# Mutating a minibinder against a bacterial ArsR/SmtB metalloregulator

The target is a bacterial metalloregulatory transcription factor of the ArsR/SmtB family.

Target sequence: MQEIARFHKLLSDEARLRILWLLFNRRELCVCDITAVLGITQSKASRHLAALRVAGLVRDRRAGTWMYYGLEKPVEPGPRAALAALKNQLARDPEAGALLARLEGCRGGAAGTLACAPGTAARRPATRKDRT

Starting binder: QGARYKAYTMARNFKNAAESAGSEELKKLVARYYLRMMKVDKLIDEKLFAREFLRRGRRLIRRFKRIAKRKGLNADAIIKKMEALLQ

The two are predicted to dock like this:
């Protein structure tokens, strides 16, 4: 009973649900993406991610100054099935699309790439995506 | 979208650009900005955070542009997009 109760208590937080939704949709995210999309303080984001990591739901990776997080697949079938059900519930949530749209805006697309001069034409105000 | 969204969006975008360029100087510049904004964020002062973002974000854009130009890199697209976050 104790482990099941801890799992559900972990999921009773809206910020942690939003984090999990983002991580269901990307193999790995920088903490900077998570803080940007959720609009919470870095300390709050780190605390939520630590709780998820201690519970075994996320793994972390440090690359210099940057911390990255990804989902950790549960070994046991029960927790794995529970996460699959959660993903389906979150996909139906009214915020689901908006959160992913915020994540795309945060990540920048073409703006995240430099080109060698003079080999790059100045881009329009909005490439391809926010294109045209 | 609030100042946190803008500040960390700026960090992520310049980080990706610095990594794609393979420039250690640009990587260090962006990392310093990110660390400073995280320190300000820990003070849990929304007005301070927004003010520091405007000040540090402008400086980051200016320095990133200068370094990219010196290295022969075209940063026009990312500079324009990041300047919009300061509006």
């Amino acid at each position: 009973m104790q482990e099941i109760a801890r799992f559900h208590k972990l999921l009773s937080d809206e910020a942690r649900l939003r984090i999990l939704w983002l991580l269901f949709n990307r193999r790995e995210l920088c903490v900077c993406d998570i803080t940007a999309v959720l609009g919470i303080t870095q300390s709050k984001a780190s605390r939520h991610l630590a709780a998820l990591r201690v519970a075994g739901l996320v793994r972390d990776r440090r690359a210099g100054t940057w911390m990255y997080y990804g989902l950790e697949k549960p070994v046991e079938p029960g927790p794995r099935a529970a996460l699959a059900a959660l993903k389906n519930q979150l996909a139906r949530d009214p915020e689901a699309g908006a959160l992913l749209a915020r994540l795309e805006g945060c990540r920048g697309g073409a703006a995240g790439t430099l080109a060698c001069a003079p080999g790059t034409a100045a881009r329009r105000p909005a490439t391809r995506k926010d294109r045209t | 979208q609030g100042a946190r969204y803008k500040a960390y969006t700026m960090a992520r975008n310049f980080k990706n650009a610095a990594e794609s360029a393979g420039s250690e100087e640009l990587k260090k510049l962006v990392a310093r900005y990110y660390l400073r904004m995280m320190k300000v964020d820990k003070l849990i002062d929304e007005k301070l955070f927004a003010r520091e973002f405007l000040r540090r974000g402008r400086r980051l854009i200016r320095r990133f542009k200068r370094i990219a130009k010196r290295k022969g890199l075209n940063a026009d697209a990312i500079i324009k997009k990041m300047e919009a976050l300061l509006q």

All structures and binding effects described here are computed, not measured in a laboratory.

## 1. A11K

Binder Ala11, in helix 1, has no consistent contact with the target. A11K is likely to be highly detrimental to binding relative to the incumbent, here the starting design. No reliable complex emerges, and lost contacts cannot explain it; perhaps a long, charged side chain does not fit here.

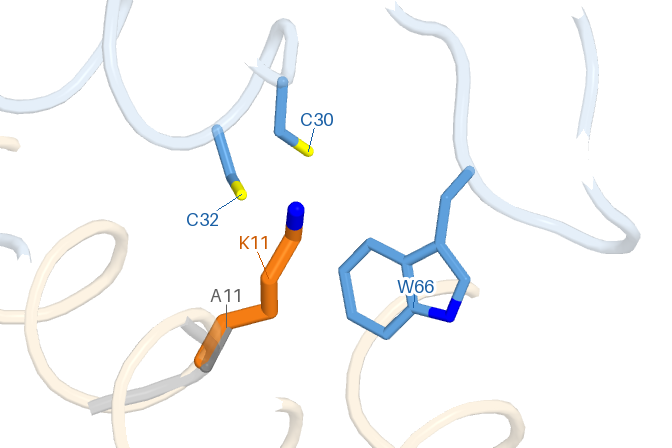
A11K overlaid on the earlier pose, with the old side chain gray, the new one orange, and target Cys30, Cys32 and Trp66 blue. Only one of the repeated predictions is pictured each time, with dashes for its possible hydrogen bonds; the text goes by what most predictions agree on, which may be fewer bonds.

## 2. L73V+N74Y+K81R

In a binder loop, Leu73 lies against target Leu114 and Asn74 pairs backbones with target Ala115, while Lys81 in helix 4 touches target Ala111. The L73V+N74Y+K81R variant is predicted to be a far weaker binder than the incumbent. Its placement is uncertain. The loop contacts may be disturbed, but no single mutation can be blamed.

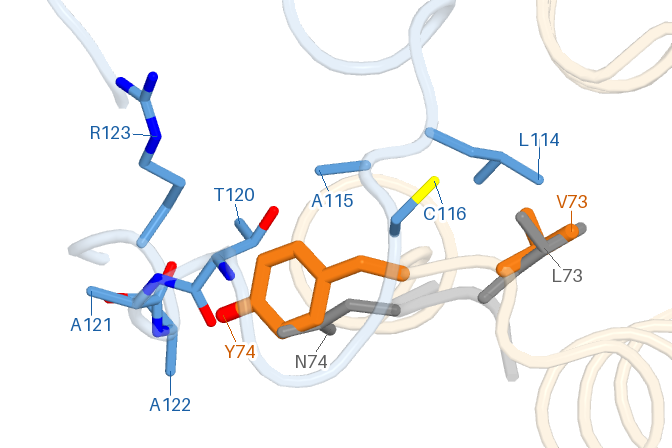
L73V and N74Y overlaid on the earlier pose, near target Leu114, Ala115 and Cys116.

## 3. R12L+Y34F+K42A

Binder Arg12, in helix 1, forms a salt bridge with target Asp33 and touches target Cys32 and Arg107. In helix 2, Tyr34 rests on target Cys32, Thr65 and Trp66, and Lys42 grazes target Ser43. With R12L+Y34F+K42A, the binder is expected to grip the target much worse. No convincing binding mode remains, and this design alone cannot separate the three losses of polar groups.

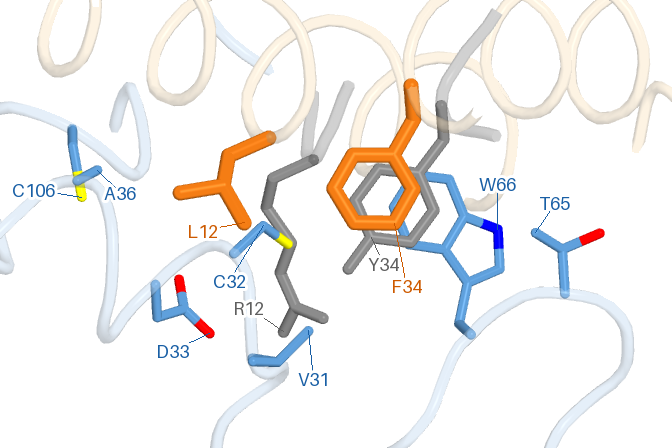
R12L and Y34F with target Cys32, Asp33, Thr65 and Trp66.

## 4. T9V

Binder Thr9, in helix 1, sits against target Cys106. Once T9V is in the sequence, predicted affinity is lower. The new contacts are unresolved, but valine has nearly threonine's shape, which suggests that the hydroxyl matters.

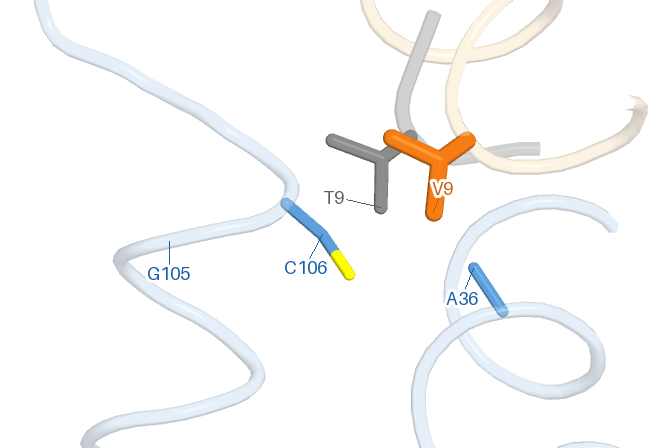
T9V with target Ala36, Gly105 and Cys106.

## 5. Y34F

This design removes only the hydroxyl of binder Tyr34, the residue lying on target Cys32, Thr65 and Trp66. In the prediction, Y34F greatly weakens binding. The complex is poorly defined, and Tyr34 has no evident hydrogen bond to the target that would explain why. This mutation alone could account for the loss in design 3.

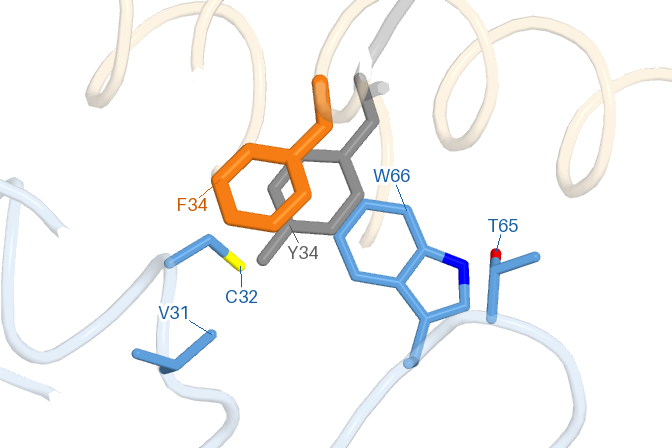
Y34F with target Val31, Cys32, Thr65 and Trp66.

## 6. R12Q

Binder Arg12 touches target Cys32 and pairs with target Asp33, but also sits close to the positive target Arg107. R12Q is predicted to be about neutral for binding, and the incumbent stays. Gln12 hydrogen-bonds to Asp33 and still touches Arg107, whose backbone gains a hydrogen bond from binder Asn16. Relief of charge repulsion plausibly offsets the lost salt bridge.

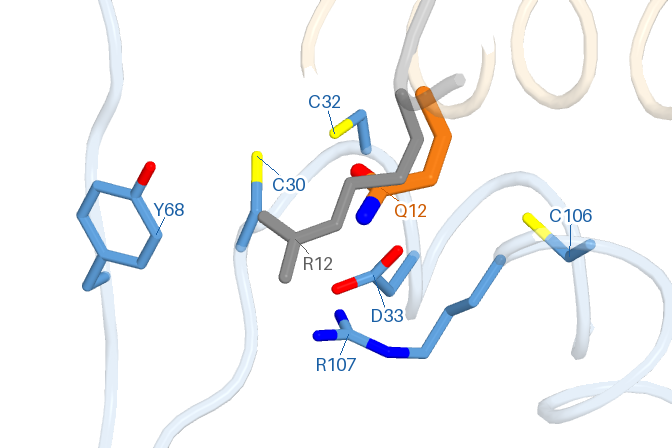
R12Q with target Cys32, Asp33 and Arg107.

## 7. K80M

Binder Lys80, in helix 4, makes no lasting contact with the target. The K80M variant is essentially no different from the incumbent in computed binding and is not kept. Methionine finds no partner either, which probably explains the indifference.

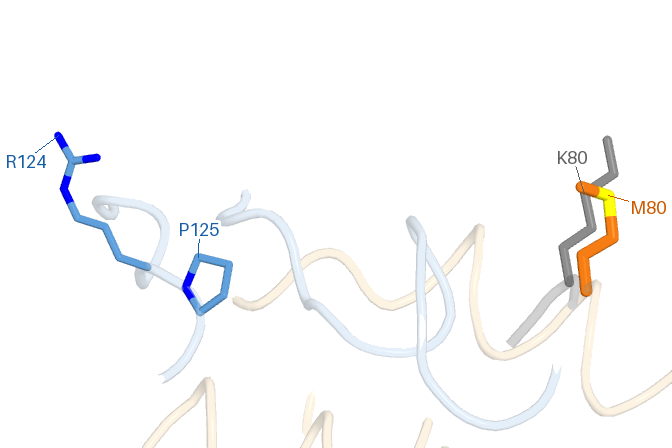
K80M with target Arg124 and Pro125.

## 8. Y8L

Binder Tyr8, in helix 1, covers Thr35 and Ala36 on a target helix. With Y8L, the binder is predicted to grip the target far worse. It cannot be placed reliably; leucine presumably lacks the reach and flat surface of the ring, and it has no hydroxyl.

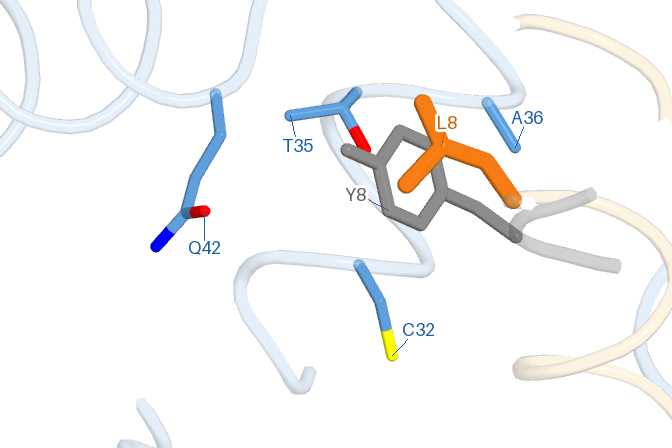
Y8L with target Cys32, Thr35, Ala36 and Gln42.

## 9. A31D

Binder Ala31, in helix 2, only brushes target Thr65 and Trp66. Once A31D is in the sequence, affinity is expected to be higher, and this design becomes the incumbent. Asp31 hydrogen-bonds to Trp66, probably through the indole NH, a natural partner for a carboxylate and a likely source of the gain. Elsewhere, binder Asn16 picks up the backbone of target Arg107, while binder Tyr8 loses touch with target Ala36.

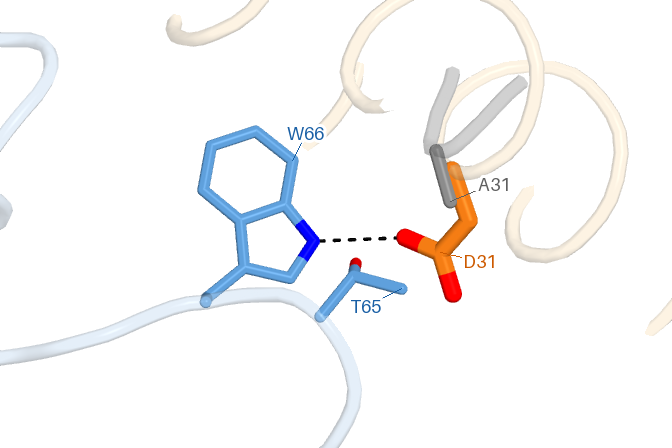
A31D with target Thr65 and Trp66.

## 10. D41H

Binder Asp41, in helix 2, contacts target Thr41 and Gln42 and hydrogen-bonds to the latter's backbone. As modelled, D41H sharply weakens binding. No clear pose survives. Gln42 begins a target helix, where exposed backbone NH groups should suit a small carboxylate better than a bulkier imidazole.

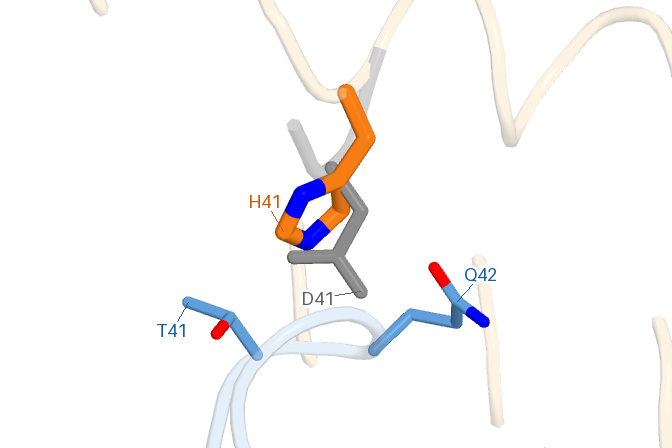
D41H with target Thr41 and Gln42.

## 11. N74E

In the incumbent, binder loop residue Asn74 only skims target Leu114, Ala115 and Ala117. N74E is predicted to benefit binding and is carried forward alongside A31D. Glu74 leans on Ala117 and restores the backbone pairing with Ala115 seen in the starting design. No salt bridge appears, so better seating of the loop is a likelier reason than charge pairing.

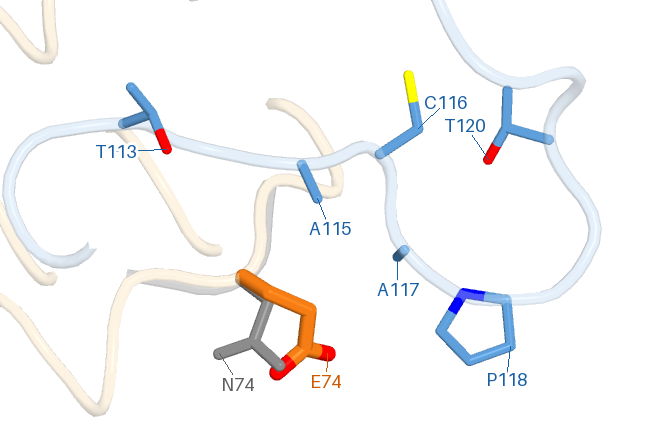
N74E with target Ala115, Cys116 and Ala117.

## 12. N13Q+A17E+L35K

In binder helix 1, Asn13 hydrogen-bonds to the backbone of target Cys106, and Ala17 pairs backbones with target Gly112 while touching target Leu114. Leu35, in helix 2, meets target Thr65. The N13Q+A17E+L35K variant is computed to be a stronger binder than the incumbent and replaces it.

Gln13 bonds to the backbones of target Gly105 and Cys106 and lies along target Arg107 and Gly108. Glu17 settles against target Gly112 through Leu114, hydrogen-bonding to the Thr113 side chain and the Thr113 and Leu114 backbones. Lys35 keeps the Thr65 contact, while binder Ser20 loses its packing with Thr113. The longer polar side chains seem suited to the accessible main chain of this glycine-rich stretch, though the gain belongs to the three mutations together.

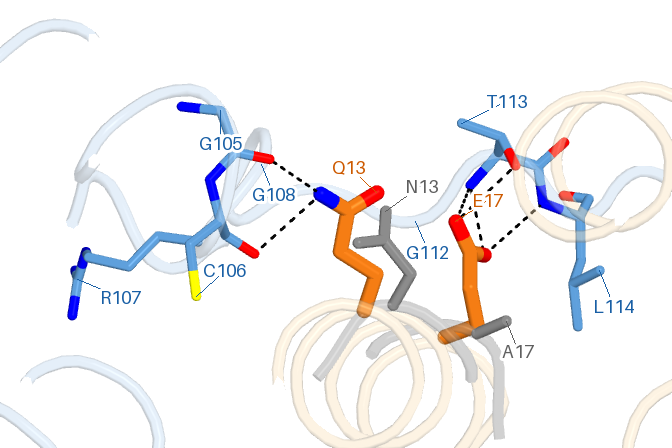
N13Q and A17E with target Gly105 to Gly108 and Gly112 to Leu114.

## 13. D31I

Binder Asp31 hydrogen-bonds to target Trp66. With D31I, the modelled grip on the target is far worse. No dependable complex forms. Isoleucine cannot make that bond, and since alanine was tolerated here, its branched bulk may also crowd the site.

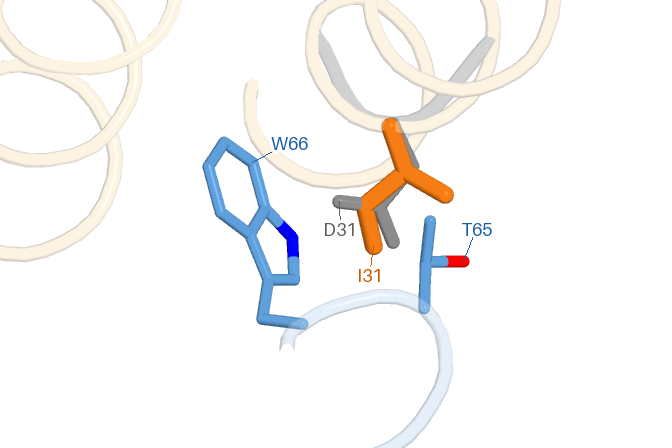
D31I overlaid on the earlier pose, near target Thr65 and Trp66.

## 14. Y5E

Binder Tyr5, in helix 1, nestles among target Ala36, Arg102 and Cys106, hydrogen-bonding to the backbones of the last two. Once Y5E is in the sequence, computed affinity is much lower. The pose is undetermined. Glutamate might in principle pair with Arg102, but apparently cannot replace a ring that bridges two target helices.

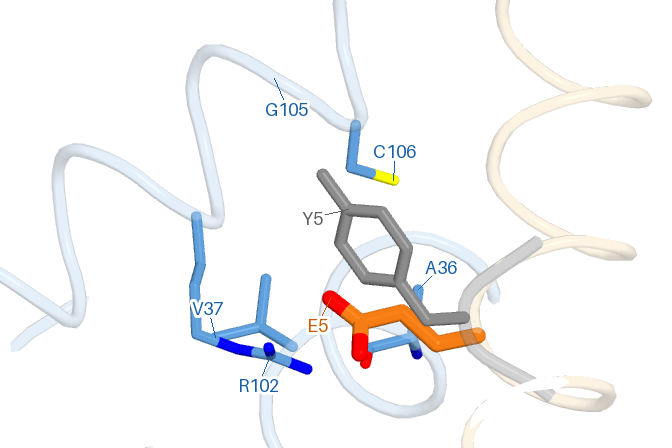
Y5E overlaid on the earlier pose, near target Ala36, Arg102 and Cys106.

## 15. Q13S

Binder Gln13 runs along target Gly105 to Gly108, bonding to the backbones of Gly105 and Cys106. Q13S is predicted to weaken binding severely. The binder has no well-defined position, probably because serine is too short to reach the main chain that both asparagine and glutamine engage.

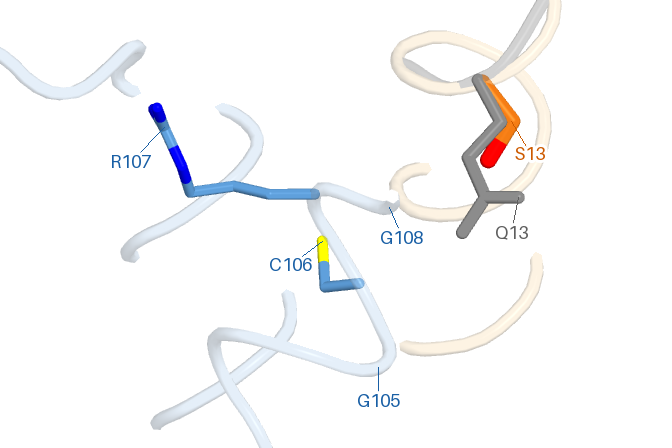
Q13S overlaid on the earlier pose, near target Gly105 to Gly108.

## 16. Y8L

In the present incumbent, binder Tyr8 rests on target Cys32 and Thr35. Y8L is again expected to be highly detrimental to binding. No trustworthy pose results, and the same outcome in two backgrounds suggests that this patch needs more than a hydrophobic side chain.

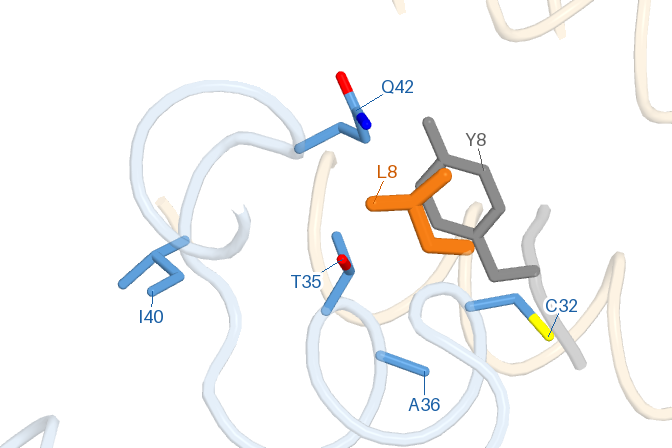
Y8L overlaid on the earlier pose, near target Cys32, Thr35 and Ala36.

## 17. E46L

Binder Glu46, in helix 3, has no stable partner on the target. The E46L variant is predicted to bind about as well as the incumbent, which stays. Leucine also remains unengaged, so the added hydrophobic surface seems to buy nothing.

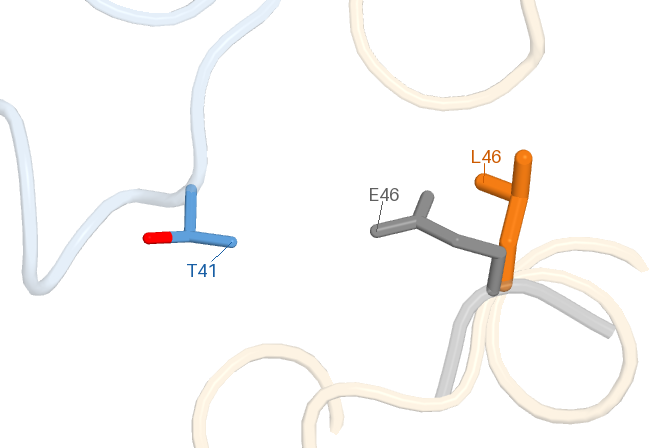
E46L with target Thr41.

## 18. Y5A

Binder Tyr5 still spans target Ala36, Arg102 and Cys106. With Y5A, the binder is expected to grip the target far worse. No credible complex is found. Together with Y5E, this points to loss of the tyrosine's packing and hydrogen bonds, more than to an unwelcome charge.

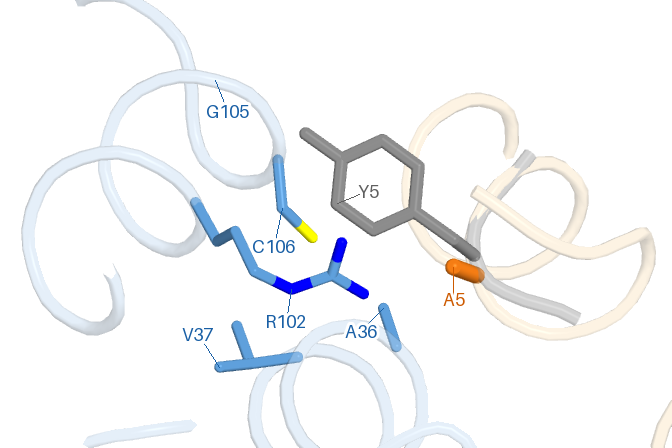
Y5A overlaid on the earlier pose, near target Ala36, Arg102 and Cys106.

## The final design and what the target wants

The best is design 12, which carries N13Q+A17E+A31D+L35K+N74E. It is predicted to bind far better than the starting design, with a confidently modelled interface.

Final sequence: QGARYKAYTMARQFKNEAESAGSEELKKLVDRYYKRMMKVDKLIDEKLFAREFLRRGRRLIRRFKRIAKRKGLEADAIIKKMEALLQ

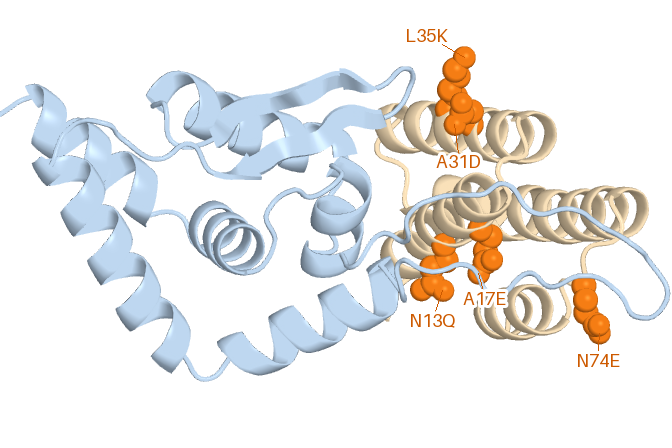
The final complex, with the target pale blue, the binder pale orange, and side chains that differ from the start as orange spheres.

The predictions favor an interface carried by binder helices 1 and 2, with tyrosines at positions 5, 8 and 34 against the target surface around Cys32, Thr35, Ala36, Trp66 and Cys106. Polar groups complete it: threonine at binder position 9, aspartate at 31 for target Trp66, and aspartate at 41 for the backbone of target Gln42. Position 12 accepts either arginine or glutamine opposite target Asp33.

From Gly105 to Ala117, the target mostly offers main-chain hydrogen bonds. Here the predictions favor long polar side chains on the binder: Gln13 and Glu17, introduced together with Lys35, and Glu74 in the loop.

They argue against replacing the three tyrosines, removing the hydroxyl at 9 or 34, shortening 13 to serine, or placing lysine at 11, isoleucine at 31 or histidine at 41. Hydrophobic replacements at the noncontacting positions 46 and 80 bring no predicted gain.